Substitutions at the interface of a nanobody and an Hsp90 activator-like protein

The target was an Activator of Hsp90 ATPase homologue 1/2-like C-terminal domain-containing protein: MDKFERPRLSALGALKRRAEEAVTDKPSFVYVTYIASTPEKVWEALTDADLTAAYWGHRNESDWRPGSRWAHVRTDGSGVEDVVGRVVESKPPTRLVATWAAPAEEDREDRHSRVTFEIQPYEDIVRLTVVHEDLNDEGERSQVGAGWPAVLSNLKSLLETGRTLPQEPWLVPSP

The starting binder was a nanobody of 113 residues: QVQLQESGGGLVQAGGSLRLSCAASGNIDAFFRMGWYRQAPGKEREFVAAILDNGGAFYADSVKGRFTISRDNAKNTVYLQMNSLKPEDTAVYYCASGSRTYWGQGTQVTVSS

The predicted pose of the binder on its target:
Amino acid sequence: MDKFERPRLSALGALKRRAEEAVTDKPSFVYVTYIASTPEKVWEALTDADLTAAYWGHRNESDWRPGSRWAHVRTDGSGVEDVVGRVVESKPPTRLVATWAAPAEEDREDRHSRVTFEIQPYEDIVRLTVVHEDLNDEGERSQVGAGWPAVLSNLKSLLETGRTLPQEPWLVPSP
Amino acid sequence: QVQLQESGGGLVQAGGSLRLSCAASGNIDAFFRMGWYRQAPGKEREFVAAILDNGGAFYADSVKGRFTISRDNAKNTVYLQMNSLKPEDTAVYYCASGSRTYWGQGTQVTVSS
């Protein structure tokens, strides 16, 4: 086992225990990345709608207090919300947990997935772990499995260089 | 605690230029992100531009190509160069730091046709 798989394996262990407790077969996804930044800057990039608009193509709008609603709002002025949810935990600058749902299913709690962001500092870098669990089916897992690496690569580029990637990475065609 | 002071507003004819300044005080680490916002009469405050401490700059679509945000870290000052001004740019312009935790008092920009 190489030295870079321990954090991923630890996150997978937590997912396994949660799934066993829920007696559920719902899919999950885990992604780990490392950013030359600070926890406070990563936190701000995740929670500030002006920053999420720059690297994620959507405004993540919320006051980020536990129990508050959050929304993933288009940047074209339409006000259309492509994702909605509620903040479950908010411990700046290290831990954010929110639910994630299609807008039409906002009142269908059995259809909500859950996203956890963990931000762990180490020297001049942070480890950012994204755990997305209780996905409704393998199709949704496949979608977020393509989406998270693209969005987080763009976030990393912004924080490390001041620029997002030259092309929107979520537009890369499948082989 | 951060204090912000805007300057450089005024009256200008359409097509003209203005340069706004925002002098900031306090801890330099609190200036990861600095931004400009504006509020026209009867409207909500809206995003104009932001700049990160690594030089990354972002703009509202309505000002792209006309406005340029810049930062002088030695002076703890942020600038907004506004070119090709339009009557629609008329507003009170506010400087903000952090996640909009700290705001200046605002400076009036009026663009006449």
């Amino acid at each position: 086992m190489d030295k870079f798989e321990r954090p991923r394996l630890s996150a997978l262990g937590a997912l396994k225990r949660r799934a066993e407790e829920a007696v559920t077969d719902k899919p999950s996804f885990v992604y780990v990345t490392y950013i030359a930044s600070t926890p406070e800057k990563v936190w701000e990039a995740l929670t500030d709608a002006d920053l999420t608009a720059a690297y994620w193509g959507h405004r993540n709008e919320s006051d980020w207090r536990p129990g508050s609603r959050w929304a993933h709002v288009r940047t074209d002025g339409s006000g259309v919300e492509d994702v909605v949810g509620r903040v479950v935990e908010s411990k700046p600058p290290t831990r954010l947990v929110a639910t994630w749902a299609a807008p039409a299913e906002e009142d269908r709690e059995d259809r909500h997935s859950r996203v956890t962001f963990e931000i762990q500092p180490y020297e001049d870098i942070v480890r950012l772990t994204v755990v997305h669990e209780d996905l409704n089916d393998e199709g949704e897992r496949s979608q977020v499995g393509a989406g998270w690496p693209a969005v987080l690569s763009n976030l990393k580029s912004l924080l490390e260089t001041g620029r997002t990637l030259p092309q929107e990475p979520w537009l890369v065609p499948s082989p | 605690q951060v204090q912000l002071q805007e300057s450089g507003g005024g009256l200008v004819q359409a097509g003209g230029s203005l340069r706004l300044s925002c002098a900031a005080s306090g801890n330099i680490d609190a200036f990861f992100r600095m931004g400009w916002y504006r509020q026209a009469p009867g409207k909500e405050r809206e995003f104009v531009a932001a700049i990160l401490d690594n030089g990354g700059a972002f703009y509202a679509d309505s000002v792209k190509g006309r406005f340029t945000i810049s930062r002088d870290n030695a002076k703890n000052t942020v600038y907004l160069q506004m070119n090709s001004l339009k009557p629609e740019d008329t507003a009170v312009y506010y400087c903000a730091s952090g996640s909009r935790t700290y705001w200046g008092q605002g400076t009036q920009v009026t663009v006449s046709s």

The site was mostly helical. On the target, Glu44, Asp48 and Asp50 formed an acidic patch, Leu51, Ala54, Leu158 and Leu159 offered nonpolar surface, and Lys41 added a positive charge. The nanobody met these with its three CDR loops, while its framework residues Tyr37 and Phe47 touched the target's Asp50. Numbering runs sequentially along each chain and follows no antibody scheme. Every structure and binding effect described here was predicted by computer, not measured.

Round 1 changed the binder's Gly56 to Ala in CDR2, and Gly98 to Ala and Ser99 to Gly in CDR3. The old residues only grazed the target, at Gly162, Glu44 and Asp48. The modelled interaction got much weaker, so the starting sequence remained the working design. Ala56 rested on the target's Gly162, and the Gly99 backbone hydrogen-bonded to its Glu44. These contacts do not explain the loss, though moving glycines around may have altered the loops' preferred shapes.

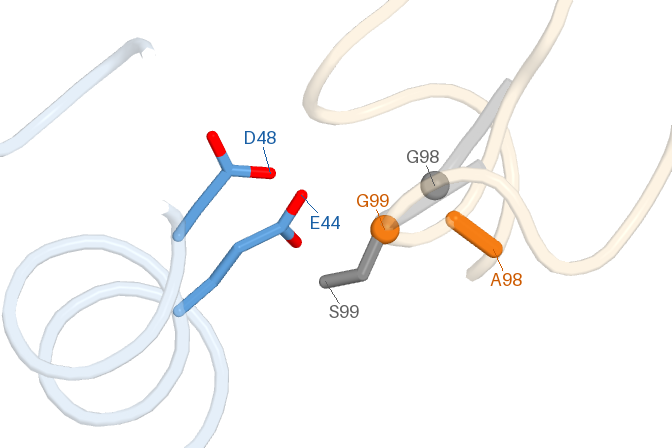
Ser99 to Gly and Gly98 to Ala beside target Glu44 and Asp48, with old side chains gray, new ones orange and target residues blue. Here and below, any dashes link polar atoms that lie close in one sampled model; the discussion ignores those that don't recur across predictions.

Round 2 combined Asn54 to Asp, Phe58 to Tyr and Arg100 to Lys. Asn54 had hydrogen-bonded to the target backbone at Leu158 and Leu159, Phe58 had covered the nonpolar surface, and Arg100 had formed salt bridges with target Asp48 and Asp50. The set was predicted to diminish binding. The nanobody shifted, bringing CDR1 against the target's Thr38 and Glu40, and none of the new residues kept a steady contact. One possible cause is that aspartate cannot donate hydrogen bonds as asparagine does.

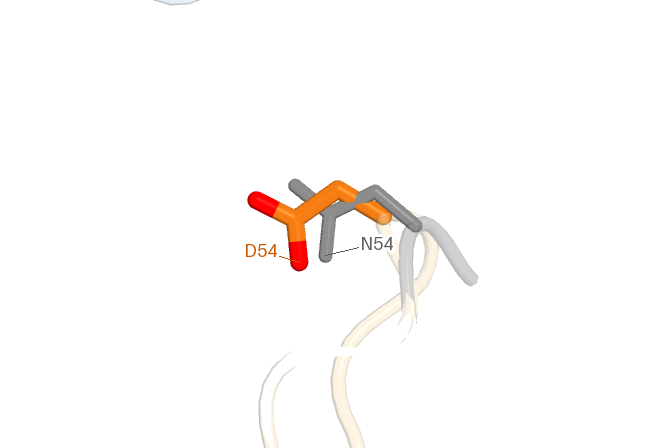
Asn54 to Asp, with the old binder laid onto the new pose and no target residue close enough to draw.

Round 3 changed Leu52 to Met, Asp53 to Gln and Gly56 to Asn, all in CDR2. The originals respectively leaned on the target's Leu158, paired with its Lys41 and brushed its Gly162. The result was computed to be highly unfavorable. The nanobody could no longer be placed reliably, perhaps partly because neutral glutamine cannot form a salt bridge.

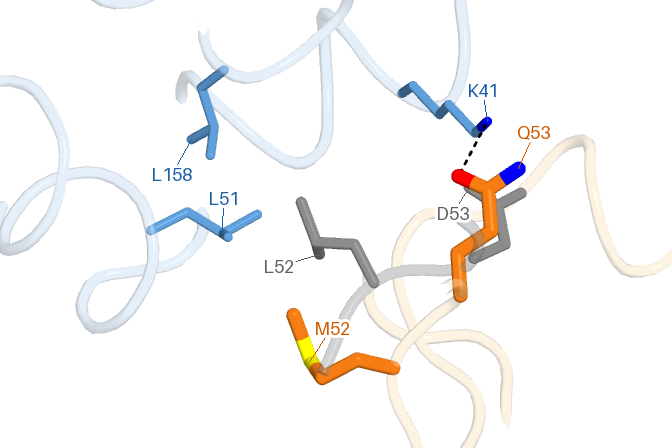
Asp53 to Gln and Leu52 to Met, with target Lys41, Leu51 and Leu158.

Round 4 made one substitution, Ser99 to Arg, where serine had lightly touched the target's Glu44 and Asp48. The modelled interface improved, and this became the working design. Arginine lay against target Glu44 and hydrogen-bonded to Thr47, suggesting that a longer side chain reached surface that serine left uncovered.

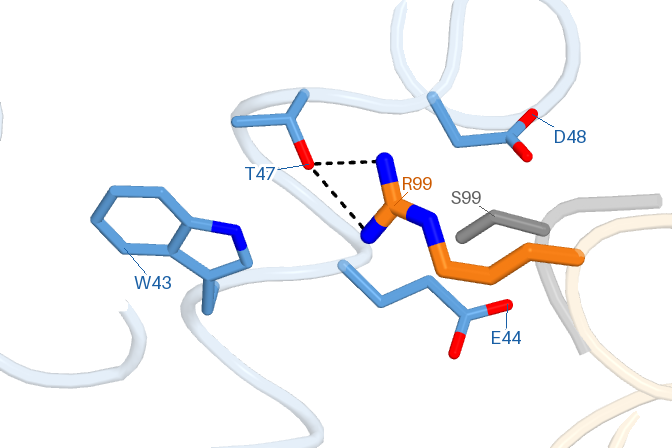
Ser99 to Arg, with target Trp43, Glu44, Thr47 and Asp48.

Round 5 changed Ile28 to Glu, Gly98 to Ser and Arg99 to Met. Ile28, in CDR1, had no lasting contact, Gly98 skimmed the target's Glu44, and Arg99 held the contacts just described. The trio was predicted to boost binding and was carried forward. Ser98 hydrogen-bonded to target Glu44, as did the backbone of Met99, whose side chain settled against target Trp43 and Glu44. Glu28 stayed out of the interface, so the closer fit in CDR3 is the likelier explanation, although no substitution was tested alone.

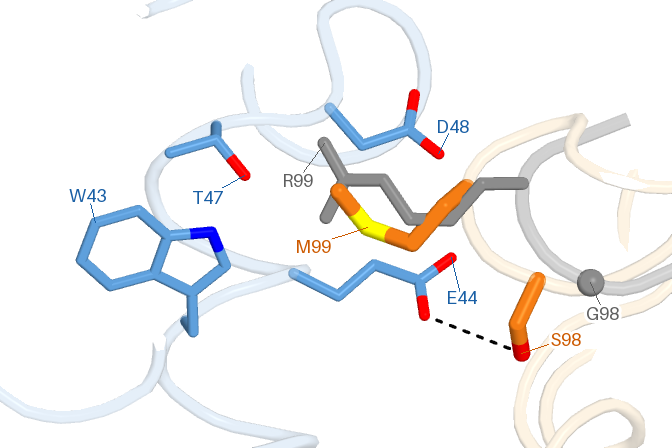
Arg99 to Met and Gly98 to Ser, with target Trp43, Glu44, Thr47 and Asp48.

Round 6 tried Arg33 to Lys in CDR1. The arginine rested on the target's Glu44 and formed salt bridges with its Asp48 and Asp50. Predicted binding was essentially unchanged, and the working design kept arginine. Lysine preserved the salt bridges and touched target Leu51, so either positive side chain appeared to serve.

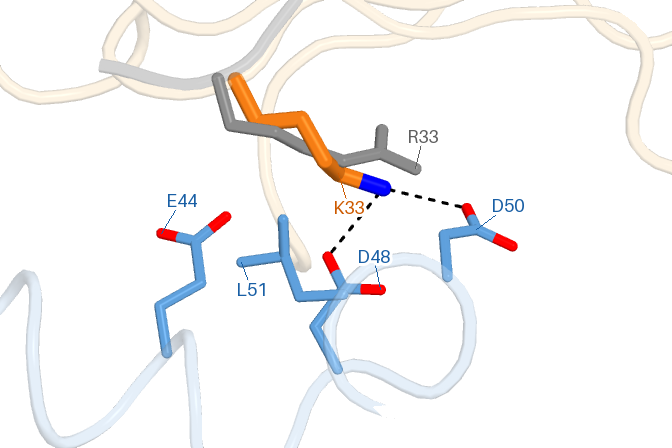
Arg33 to Lys, with target Glu44, Asp48, Asp50 and Leu51.

Round 7 brought Phe32 to Leu, Asp53 to Glu and Gly56 to Glu. The Phe32 ring in CDR1 lay across the target's Lys41, Glu44 and Leu159, while Asp53 paired with that lysine and Gly56 sat near target Gly162. The modelled interface deteriorated sharply, leaving no dependable pose. A smaller side chain at 32 and extra bulk and charge in CDR2 could each have contributed.

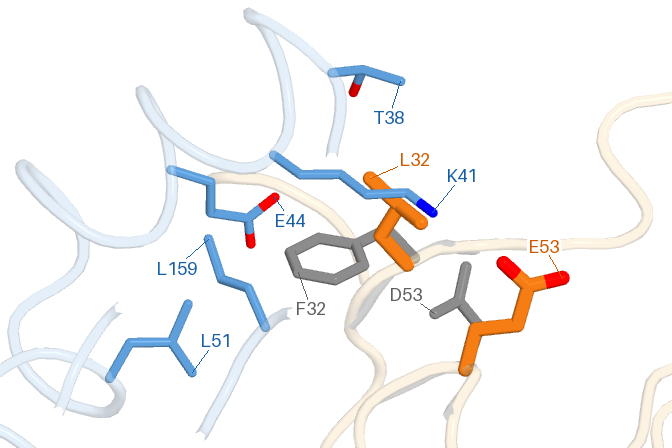
Phe32 to Leu and Asp53 to Glu, laid onto the earlier pose, with target Lys41, Glu44 and Leu159.

Round 8 joined Phe32 to Leu with Leu52 to Tyr and Asn54 to Asp. All three original residues touched the target's Leu158 or Leu159, and Leu52 also met its Leu51. This was predicted to diminish binding greatly. No credible arrangement emerged, plausibly because both the packing and the hydrogen bonding around those leucines had been disturbed.

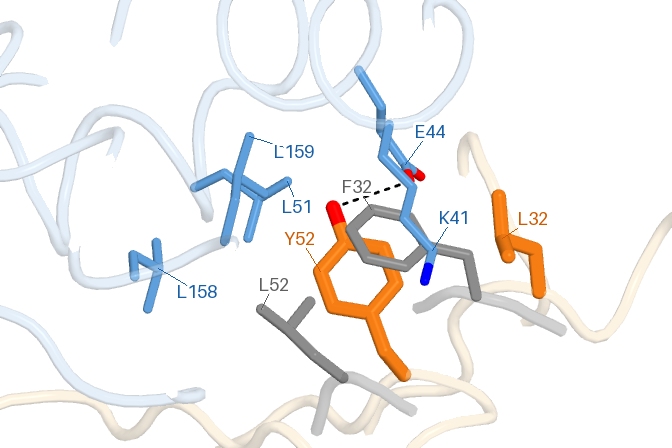
Phe32 to Leu and Leu52 to Tyr, with target Lys41, Glu44, Leu51, Leu158 and Leu159.

Round 9 changed Arg33 to Leu, Ser98 to Gly and Met99 to Ser. Each old residue contacted the target's Glu44, and Arg33 also bridged to its Asp48 and Asp50. The modelled interaction stayed about level, and the variant was not adopted. Leu33 leaned on target Leu51, and Ser99 hydrogen-bonded to target Glu44 and Asp48. Those gains may have offset the losses, especially with the binder's Arg100 still available to the aspartates, though it now lay near the target's like-charged Arg59.

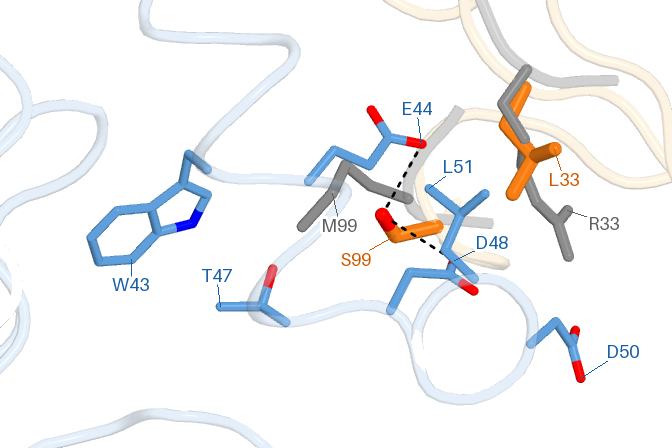
Arg33 to Leu and Met99 to Ser, with target Glu44, Asp48, Asp50 and Leu51.

Round 10 changed Ser98 to Thr, Met99 to Glu and Arg100 to Glu, in the CDR3 stretch that engaged the target's Trp43 and acidic patch. The modelled interaction became far weaker. Thr98 touched target Glu44 without serine's hydrogen bond, Glu99 sat close to that same glutamate, and Glu100 faced target Asp50. Repulsion between negative charges probably accounted for much of the loss.

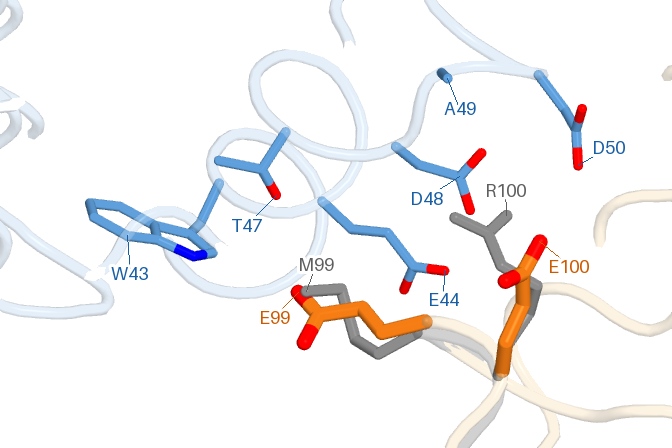
Met99 to Glu and Arg100 to Glu, with target Trp43, Glu44, Asp48 and Asp50.

Round 11 tested Arg33 to Ser, Leu52 to Phe and Ser98 to Arg. Arg33 and Ser98 had engaged the acidic patch, and Leu52 the target's Leu51 and Leu158. The combination was computed to be strongly unfavorable. The pose was too uncertain to read contacts from, but lost salt bridges and crowding by larger side chains are both plausible causes.

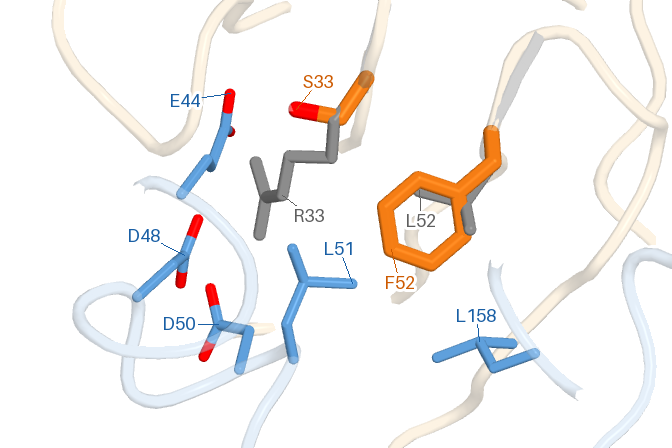
Arg33 to Ser and Leu52 to Phe, laid onto the earlier pose, with target Asp48, Asp50, Leu51 and Leu158.

Round 12 changed Ala30 to Pro, Ser98 to Glu and Met99 to Ser. Ala30 made no steady contact, whereas the other two hydrogen-bonded to the target's Glu44 and Met99 also touched its Trp43. The modelled interface deteriorated. Pro30 remained clear of the target, Ser99 made only glancing contact, and Glu98 put a negative charge beside target Glu44, likely turning an attraction into a repulsion.

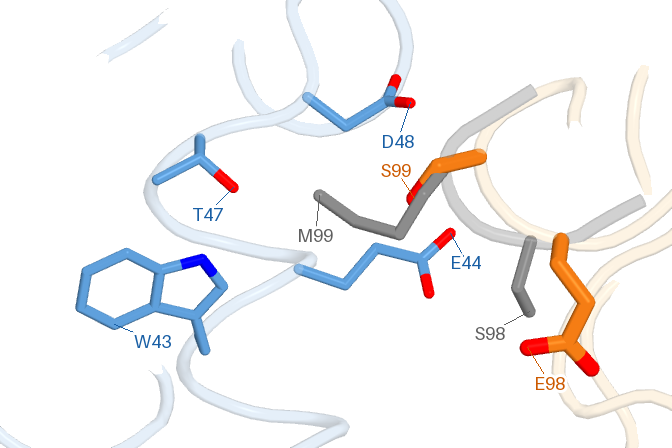
Met99 to Ser and Ser98 to Glu, with target Trp43, Glu44, Thr47 and Asp48.

Round 13 combined Arg33 to Lys, Met99 to Arg and Arg100 to Gln. Both old arginines had paired with the target's Asp48 and Asp50, and Met99 had covered its Trp43 and Glu44. The modelled interaction got stronger, giving a new working design. Lys33 kept the salt bridges and touched target Leu51, Arg99 retained the packing and backbone hydrogen bond at target Glu44, and Gln100 hydrogen-bonded to target Asp48. Perhaps the aspartates were better served by one positive partner and a neutral donor than by competing arginines, but the credit belongs to the set.

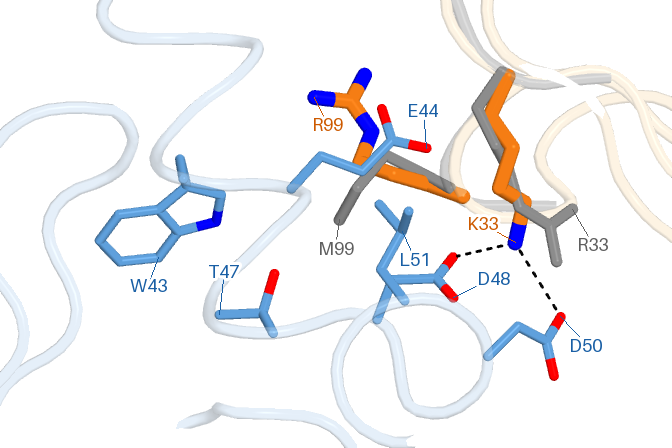
Arg33 to Lys and Met99 to Arg, with target Trp43, Glu44, Asp48, Asp50 and Leu51.

Round 14 tried Phe58 to Tyr alone, at a CDR2 ring that sat on the target's Leu51 and Ala54. It was predicted to diminish binding. Tyrosine kept the alanine contact but lost the leucine, suggesting that the added hydroxyl displaced the ring on this nonpolar surface.

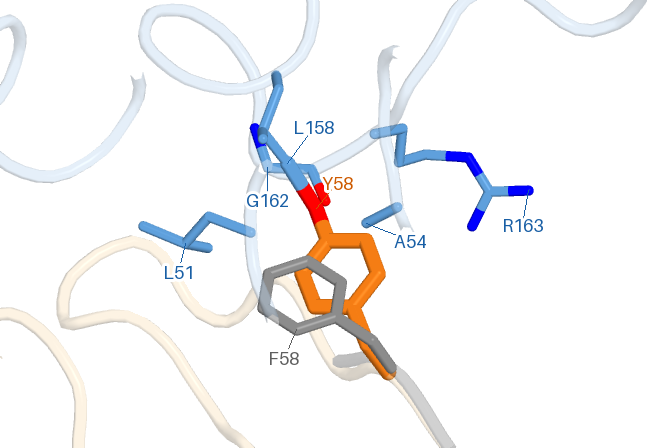
Phe58 to Tyr, with target Leu51, Ala54 and Leu158.

Round 15 changed only Lys33 to Leu, at the residue paired with the target's Asp48 and Asp50. The modelled interface deteriorated severely. Leucine still touched target Leu51, but the salt bridges vanished, along with the backbone hydrogen bond from the binder's Arg99 to target Glu44. Leucine had been tolerated in round 9, when Arg100 was present. With Gln100 instead, the aspartates were probably left without any positive partner.

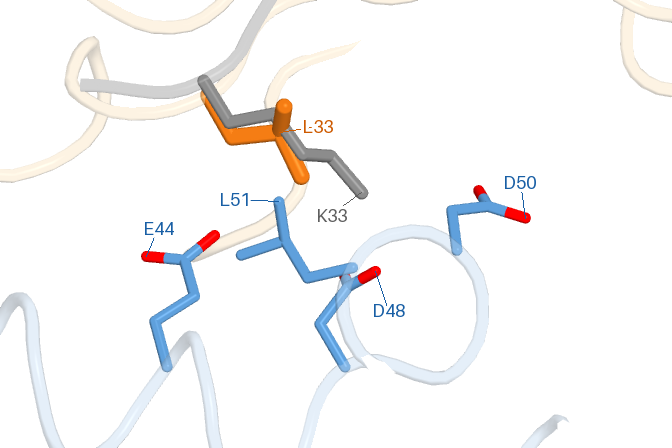
Lys33 to Leu, with target Glu44, Asp48, Asp50 and Leu51.

Round 16 changed Lys33 to Ser, Leu52 to Phe and Phe58 to Leu. All three originals touched the target's Leu51, with Lys33 also holding the aspartates. The outcome was computed to be very unfavorable, and no trustworthy pose was found. Removing the charge while reshaping the nonpolar contacts may have undermined both parts of the site at once.

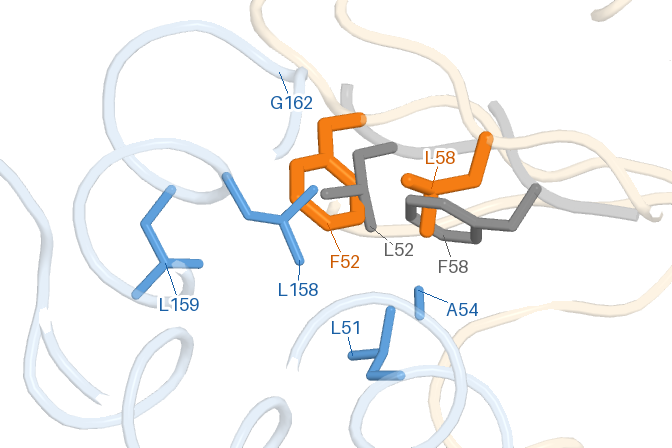
Phe58 to Leu and Leu52 to Phe, with target Leu51, Ala54, Leu158 and Leu159.

Round 17 tested Arg99 to Phe, where arginine lay along the target's Glu44. Predicted binding hardly moved, and arginine stayed. Phenylalanine kept the backbone hydrogen bond and covered target Trp43 and Glu44, which suggests that packing mattered more than charge here.

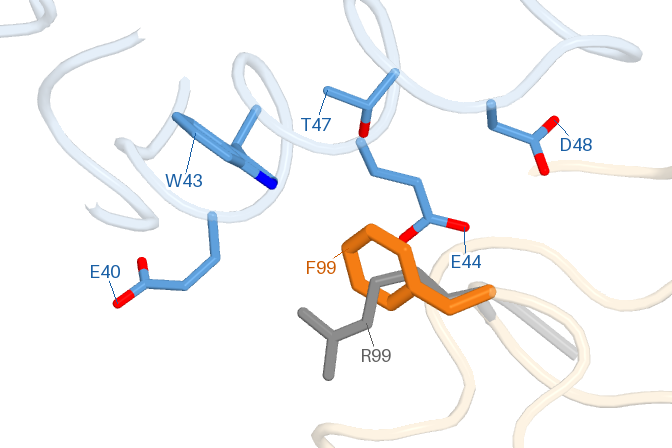
Arg99 to Phe, with target Trp43, Glu44, Thr47 and Asp48.

The best design overall came from round 13 and was predicted to bind far better than the start. It carried Ile28 to Glu, Arg33 to Lys, Gly98 to Ser, Ser99 to Arg and Arg100 to Gln, and its modelled interface was a confident one.

Its sequence was: QVQLQESGGGLVQAGGSLRLSCAASGNEDAFFKMGWYRQAPGKEREFVAAILDNGGAFYADSVKGRFTISRDNAKNTVYLQMNSLKPEDTAVYYCASSRQTYWGQGTQVTVSS

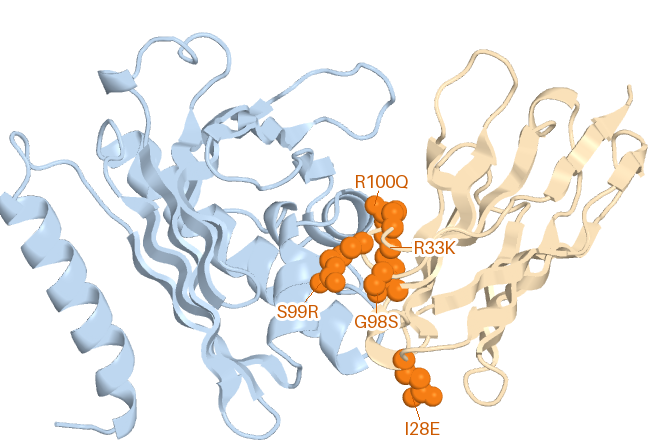
The whole final complex, with the target pale blue, the binder pale orange and side chains that differ from the start as orange spheres.

Against this target, the predictions favor a positive side chain facing its Asp48 and Asp50. Lysine or arginine at binder position 33 supplied one, and with Lys33 in place, position 100 could be a neutral hydrogen-bond donor. Near the target's Glu44, they favor a small donor such as serine at 98 and a large side chain at 99, where arginine, methionine and phenylalanine all fitted. They disfavor acidic residues at 98 to 100, and the removal of positive charge from both 33 and 100.

Elsewhere, the predictions favor keeping the binder's Phe32, Leu52 and Phe58 on the nonpolar surface, Asp53 opposite target Lys41, Asn54 on the target backbone, and Tyr37 and Phe47 beside target Asp50. Even an added hydroxyl at 58 weakened the modelled interaction. Every variant that altered binder position 32, 52, 53, 54 or 56 also fared worse, but always with other substitutions alongside, so the case for preserving them is firmer for the group than for any one residue.